# Shaping a minibinder along the strand edge of a LuxR family regulator

A phenylalanine on one of the target's strands offers its aromatic ring to both the helix and the last strand of a 63-residue minibinder. The target is a bacterial LuxR family transcriptional regulator. Every structure and binding effect described here, however plausible, is computed rather than measured.

Target: MKLKRRKAQQSQRRQFFTIILCPDPVAEVLLRQVLPSEFFSIKEPPSFDADLFIVEEGLLTPTEQKILRALVELGTLKAVAERLHYHPVTVKRYLRSICRKLKVKTALQATALATRLGLI

Starting binder: QEEEEAEEITIDAAGASTKEDIRRVLLEALRRAVERKRRSGSSRPVRVRIRMSGLNTFLILIQ

The two are predicted to dock like this:
Amino acid sequence: MKLKRRKAQQSQRRQFFTIILCPDPVAEVLLRQVLPSEFFSIKEPPSFDADLFIVEEGLLTPTEQKILRALVELGTLKAVAERLHYHPVTVKRYLRSICRKLKVKTALQATALATRLGLI
Amino acid sequence: QEEEEAEEITIDAAGASTKEDIRRVLLEALRRAVERKRRSGSSRPVRVRIRMSGLNTFLILIQ
């Protein structure tokens, strides 16, 4: 039985655990409707275990990218705020938006995922 | 590092207007990404950039 399953997948990988990162909810609904369930198993974040990410270009604004790169370099929100000359509240607000867009819970997760995906 | 960046694939699907067209484009992108990943043997993600009319550009990133 296991051999039949593997042979049935010989022309393509079996299901790809898929995360959609798309800030436009209309576009996300469309992607969910058109992606064939035979190949795409849509998962809810956070999951760094996903096989596949479908990401809308421009997900992170240039400013959001700058903040995340600074966080990778400097390690703390306070240091980022000082370096970029923002109020700490402003940096917190950007990080909250970034986490929402990346569907992660923490700034650490946001830096890790954004780096892994080449978004920064 | 530079080798993995050079493996980005671009699909121009400006003619895709129906849901079936978009489905076909996404499956093609997946197929190319899987083949490139298998051929390269690299642990770095393969990136497929998809441009579609009426929609933003999407990146498919396969681990």

That phenylalanine is F16. The binder's helix also lies against target L30, V34, L35, P36, F39 and F40, while binder residues 57 to 63 pair with the target backbone from E57 to D51. Each step makes substitutions in the best design so far, the incumbent.

## 1. V46I + N56P + T57P

The predicted affinity of V46I + N56P + T57P comes out even with the starting design. Binder position 46 makes no lasting contact either way. In the loop, the prolines give up side-chain hydrogen bonds to target E56 and E57, while P56 reaches target A27, so losses and gains may cancel.

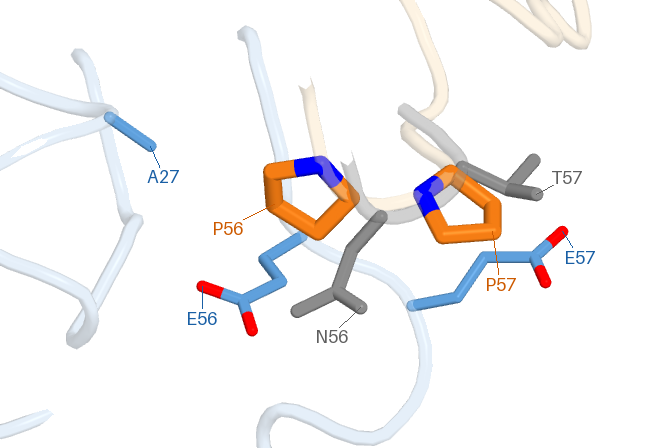
T57P and N56P near target A27, E56 and E57, with old side chains gray, new ones orange and target residues blue. In every panel, a dashed line is a polar contact in that particular model; the text follows the consensus of the predictions, so the two can differ.

## 2. L30R + N56P

With L30R + N56P, engagement likely intensifies greatly, and this variant becomes the incumbent. Binder R30 keeps the leucine's contacts with target F16 and F40, adds F39 and hydrogen-bonds to the R14 backbone. Arginine can lay its long stem against aromatic rings while its tip finds a carbonyl.

Binder P56 nestles against target D24, A27 and E56. Step 1 included it without benefit, which hints at the arginine, but neither substitution is isolated.

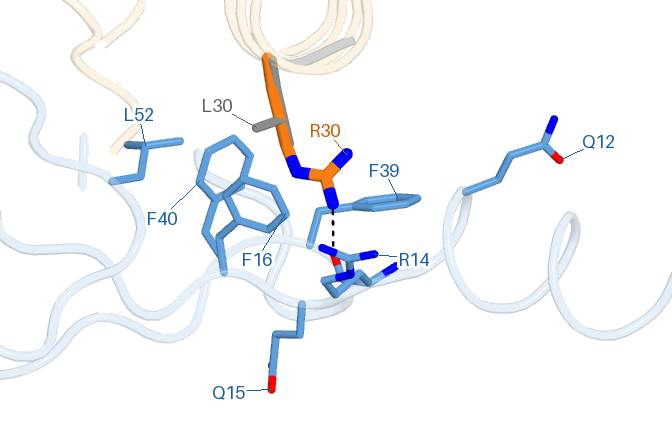
L30R among target R14, F16, F39 and F40.

## 3. K19E + L61Q

With K19E + L61Q in place, the binder is predicted to match the incumbent, which stays. Binder E19 loses the hydrogen bond to target Q33 but still touches L30 and V34. Binder Q61 lets go of the target's F53 and V55 side chains, yet keeps its backbone pairing and L117 contact, which apparently suffice.

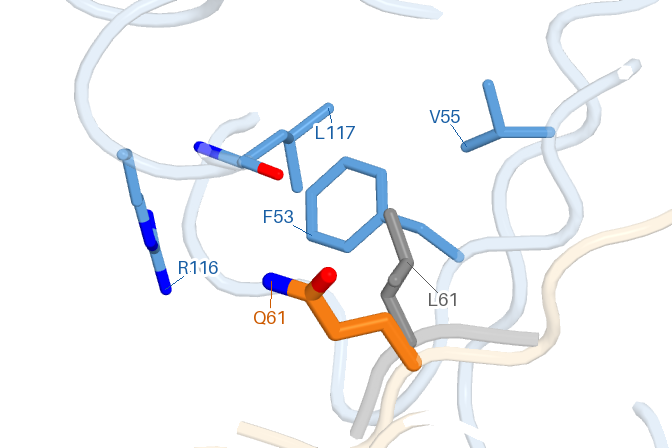
L61Q beside target F53, V55 and L117.

## 4. F58L + I60M + Q63I

After F58L + I60M + Q63I, much predicted affinity is lost. Previously, binder F58 sat among target C22, A27, L31 and I54, I60 touched L52, and Q63 paired with D51. The variant cannot be placed reliably, so contacts cannot show which change is responsible.

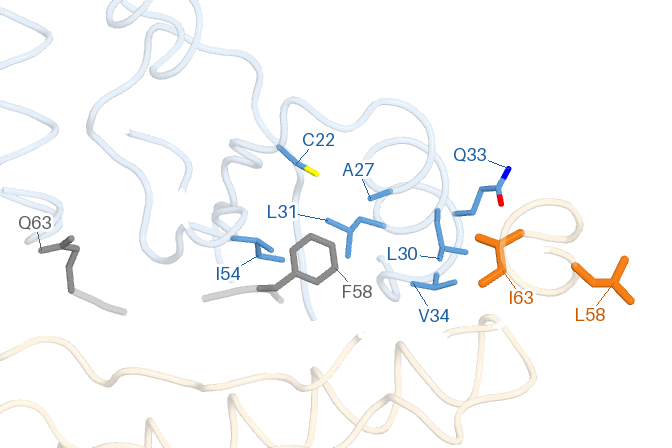
F58L and Q63I laid onto the earlier design's pose, with target C22, A27, L31 and I54.

## 5. K19W + R23N + L59V

The computed affinity of K19W + R23N + L59V comes out level with the incumbent's. The binder shifts, its bulky W19 spreading over target V34, L35, P36, F39 and F40 while N23 moves to F39. Binder V59 keeps its backbone bond to target V55. Because binder L26 and L27 lose old contacts, this looks like an exchange of packing.

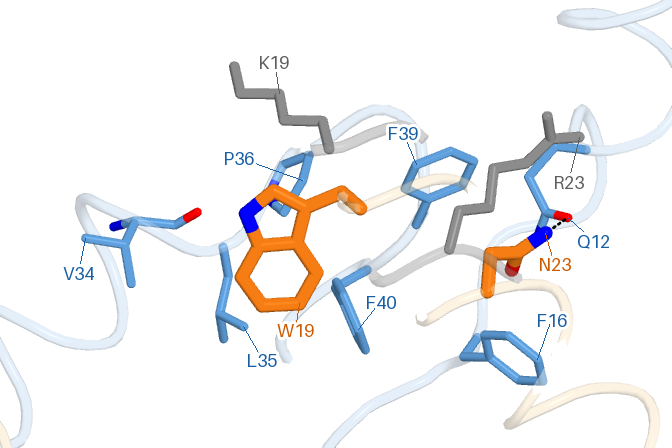
K19W and R23N near target V34, P36 and F39, with the old binder laid onto the new pose.

## 6. P56R + L61W

Engagement likely fades sharply with P56R + L61W. Binder R56 leaves the proline's niche for target E57, and W61 abandons F53, V55 and L117 for F16 and L52. Binder F58 now pairs with target V55 in place of L59, suggesting that the strand has slipped out of register.

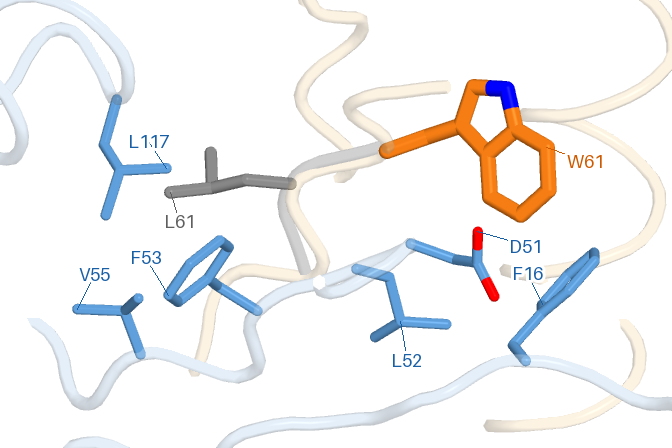
L61W with target F16, L52, F53 and L117.

## 7. T57P + F58L

Carrying T57P + F58L, the binder is expected to equal the incumbent. Binder P57 preserves the backbone bond to target E57. The smaller L58 loses target C22 and A27 but holds L31 and I54, so leucine alone is unlikely to explain step 4.

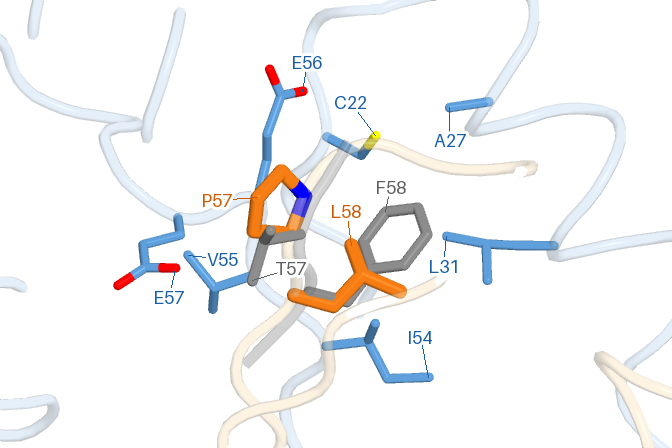
F58L and T57P near target L31, I54 and E57.

## 8. P56Y + Q63L

As a result of P56Y + Q63L, predicted affinity falls steeply. Binder Y56 only grazes target E56, having lost D24 and A27, while L63 loses the backbone bond to D51 and contact with R116. Both ends of the strand loosen, and either substitution could be the cause.

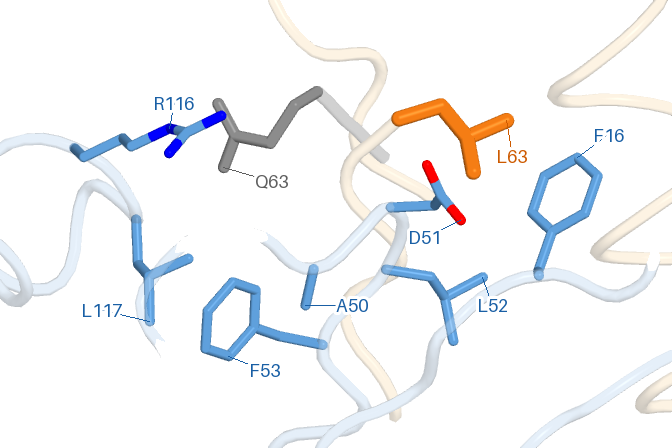
Q63L near target D51, F53 and R116.

## 9. L59N + L61I

The modelled affinity of L59N + L61I comes out ahead, making this the incumbent. Both positions retain their backbone bonds, to target V55 and F53 respectively, and binder I61 still touches target V55 and L117. Beta-branched isoleucine suits a strand, which may help, but no new contact explains the gain.

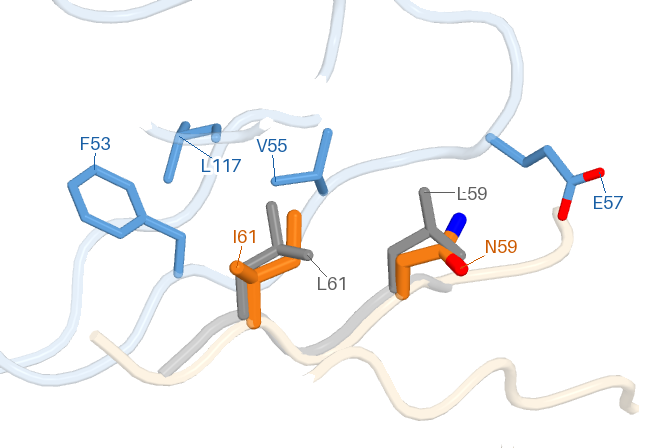
L61I and L59N along target F53, V55, E57 and L117.

## 10. E20A + T57P

With E20A + T57P, engagement likely fades. Binder position 20 has no persistent target contact, and P57 meets target E57 much as threonine did. Binder F58 loses target C22 and E56, a possible cause, though T57P appeared in earlier neutral variants.

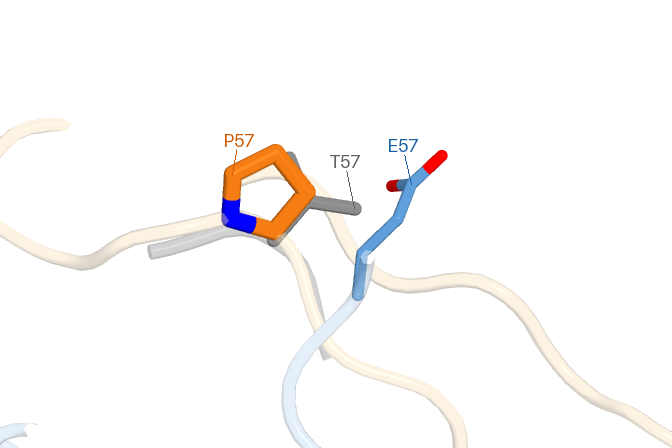
T57P beside target E57.

## 11. L55I + I62W + Q63K

With L55I + I62W + Q63K in place, the binder is predicted to underperform the incumbent. Binder I55 still meets target L30, and W62 still meets F16 and L52. However, K63 brings positive charge close to target R116, and binder R30 loses R14 and F40. Repulsion, or crowding by tryptophan, may be responsible.

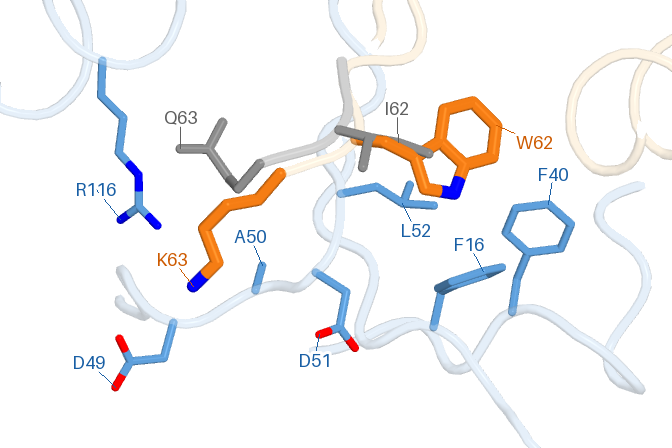
Q63K and I62W near target F16, L52 and R116.

## 12. I22V + T57V

Following I22V + T57V, predicted affinity is neither gained nor lost. Binder residue 22 only brushes the target in either form. Binder V57 keeps the backbone bond and packing with target E57, so threonine's hydroxyl seems dispensable.

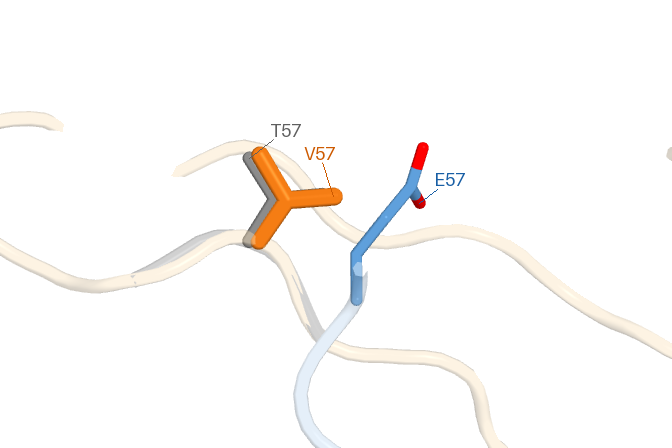
T57V beside target E57.

## 13. I60L + I62L + Q63L

The predicted affinity of I60L + I62L + Q63L comes out ahead, and all three carry forward in the new incumbent. Binder L60 stays on target L52, while L62 keeps F16 but releases L52. Like the glutamine before it, L63 touches target F53 and R116, and it restores the backbone bond to D51.

A better seated strand end may explain the gain, though credit is shared. Q63L's presence here also casts suspicion on P56Y in step 8.

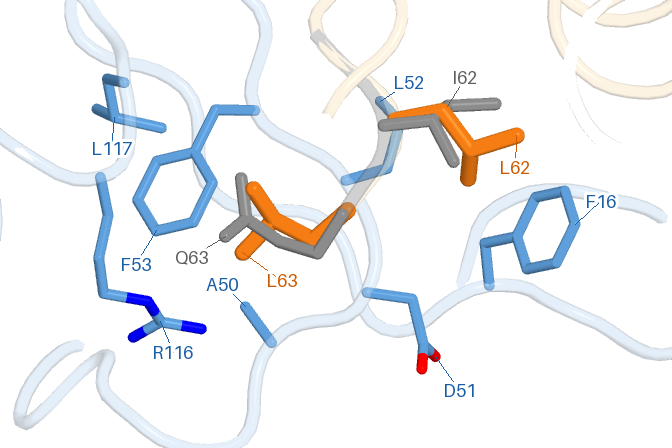
Q63L and I62L near target F16, D51, F53 and R116.

## 14. P56A + L60R

Engagement likely drops heavily with P56A + L60R. Both positions lose hold of the target, the binder shifts, and its T57 no longer pairs with target E57. Alanine lacks proline's rigidity, and arginine plausibly fits poorly against the nonpolar target L52.

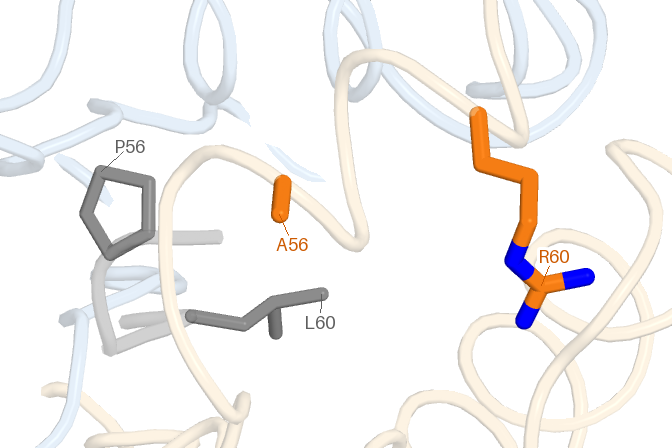
P56A and L60R, with the old binder laid onto the new pose.

## 15. R23K + V34I + F58S

Bearing R23K + V34I + F58S, the binder is expected to trail the incumbent badly. Binder K23 retains target P36 but loses V34, and I34 stays on F16. Small, polar S58 vacates the patch formed by target C22, L31 and I54, and the pose shifts. That lost hydrophobic packing is the likeliest cause.

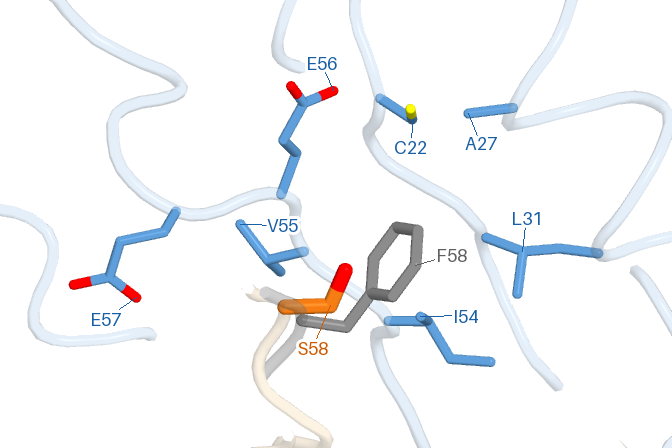
F58S facing target C22, L31 and I54.

## 16. K19A + R23K + R49M

After K19A + R23K + R49M, computed affinity is essentially unchanged. Binder A19 gives up target L30 and Q33, and K23 keeps only P36. Binder M49 forfeits the salt bridge to target E57, although N59 now hydrogen-bonds there and may compensate. Tolerance of R23K strengthens the case against F58S.

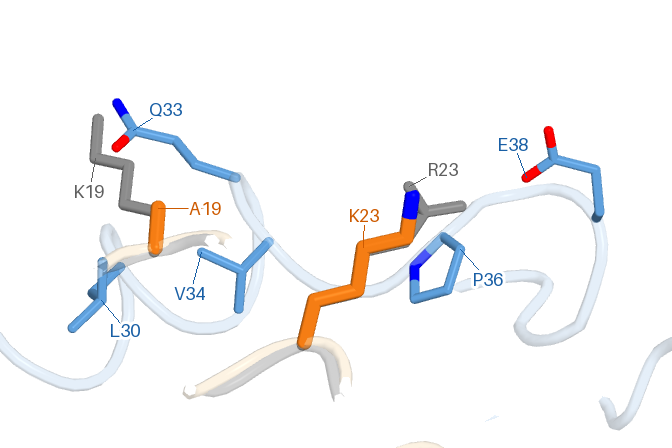
R23K and K19A near target Q33, V34 and P36.

## 17. R23Y + T57R + N59I

The predicted affinity of R23Y + T57R + N59I comes out behind. Binder R57 gains a salt bridge to target E56, and I59 touches E57. But Y23 leaves target V34 and P36 for F16 and F39, and in the shifted pose binder K19 and L26 lose old contacts. Displacing the helix may cost more than the salt bridge returns.

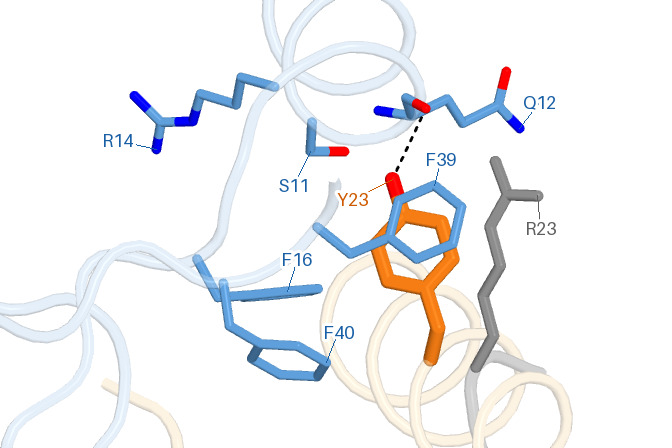
R23Y near target F16 and F39, with the old binder laid onto the new pose.

## 18. K19E + L63F

With K19E + L63F, engagement likely remains steady. Binder E19 again drops the hydrogen bond to target Q33. Binder F63 keeps the leucine's contacts and also reaches target L117, so there seems to be room for a ring, without evident net benefit.

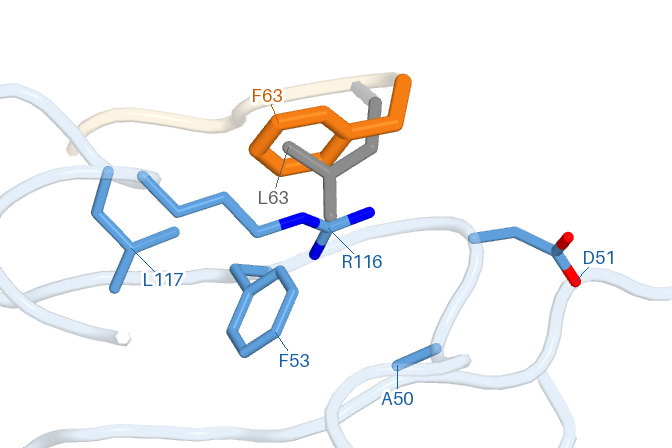
L63F near target F53, R116 and L117.

## 19. K19I + I61N

With K19I + I61N in place, the binder is predicted to fall far short of the incumbent, and no dependable pose emerges. Position 19 has tolerated varied residues, so suspicion falls on binder I61, which paired with target F53 and touched L117. Glutamine was accepted there, so asparagine's shorter reach and weaker strand preference may matter more than polarity.

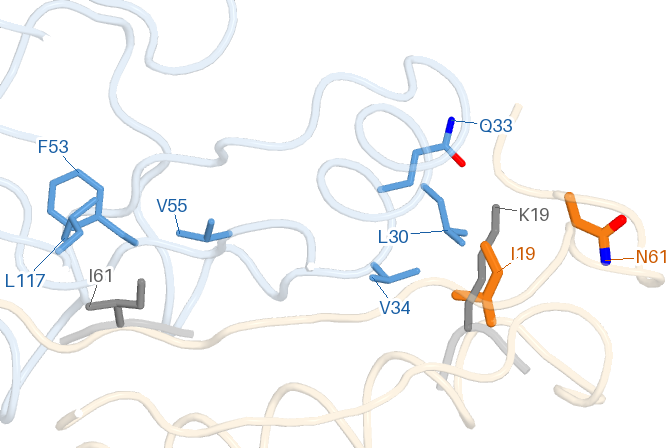
K19I and I61N with target Q33, V34, F53 and L117.

## What this target wants

The best design comes from step 13 and carries L30R + N56P + L59N + I60L + L61I + I62L + Q63L. It is predicted to bind far better than the start, with a confidently modelled interface.

Final binder: QEEEEAEEITIDAAGASTKEDIRRVLLEARRRAVERKRRSGSSRPVRVRIRMSGLPTFNLILL

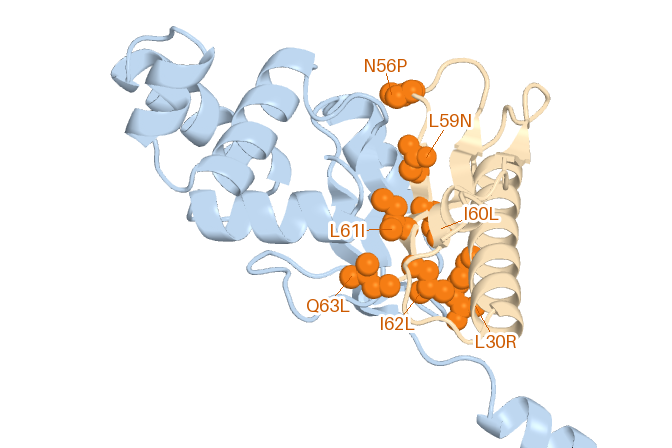
The final complex, target pale blue and binder pale orange, with side chains that differ from the start as orange spheres.

The predictions favor a strand paired in register with the target from E57 to D51, preceded by proline at binder position 56 against target D24, A27 and E56. Every variant replacing that proline fares far worse, though always with another substitution.

Along the strand, they favor a sizeable hydrophobe at 58 for target L31 and I54, leucines at 60 and 62 for L52 and F16, isoleucine at 61 for L117, and leucine or phenylalanine at 63. On the helix, they favor arginine at 30, spanning the target's aromatic cluster to reach the R14 backbone, supported by leucines at 26 and 27. Binder positions 19, 49, 57 and 59 appear more forgiving.

The predictions argue against serine at 58, arginine at 60, tryptophan or asparagine at 61, and positive charge at 63 beside target R116, although none is tested alone. Extra contacts that move the helix or strand out of its seat bring no predicted gain.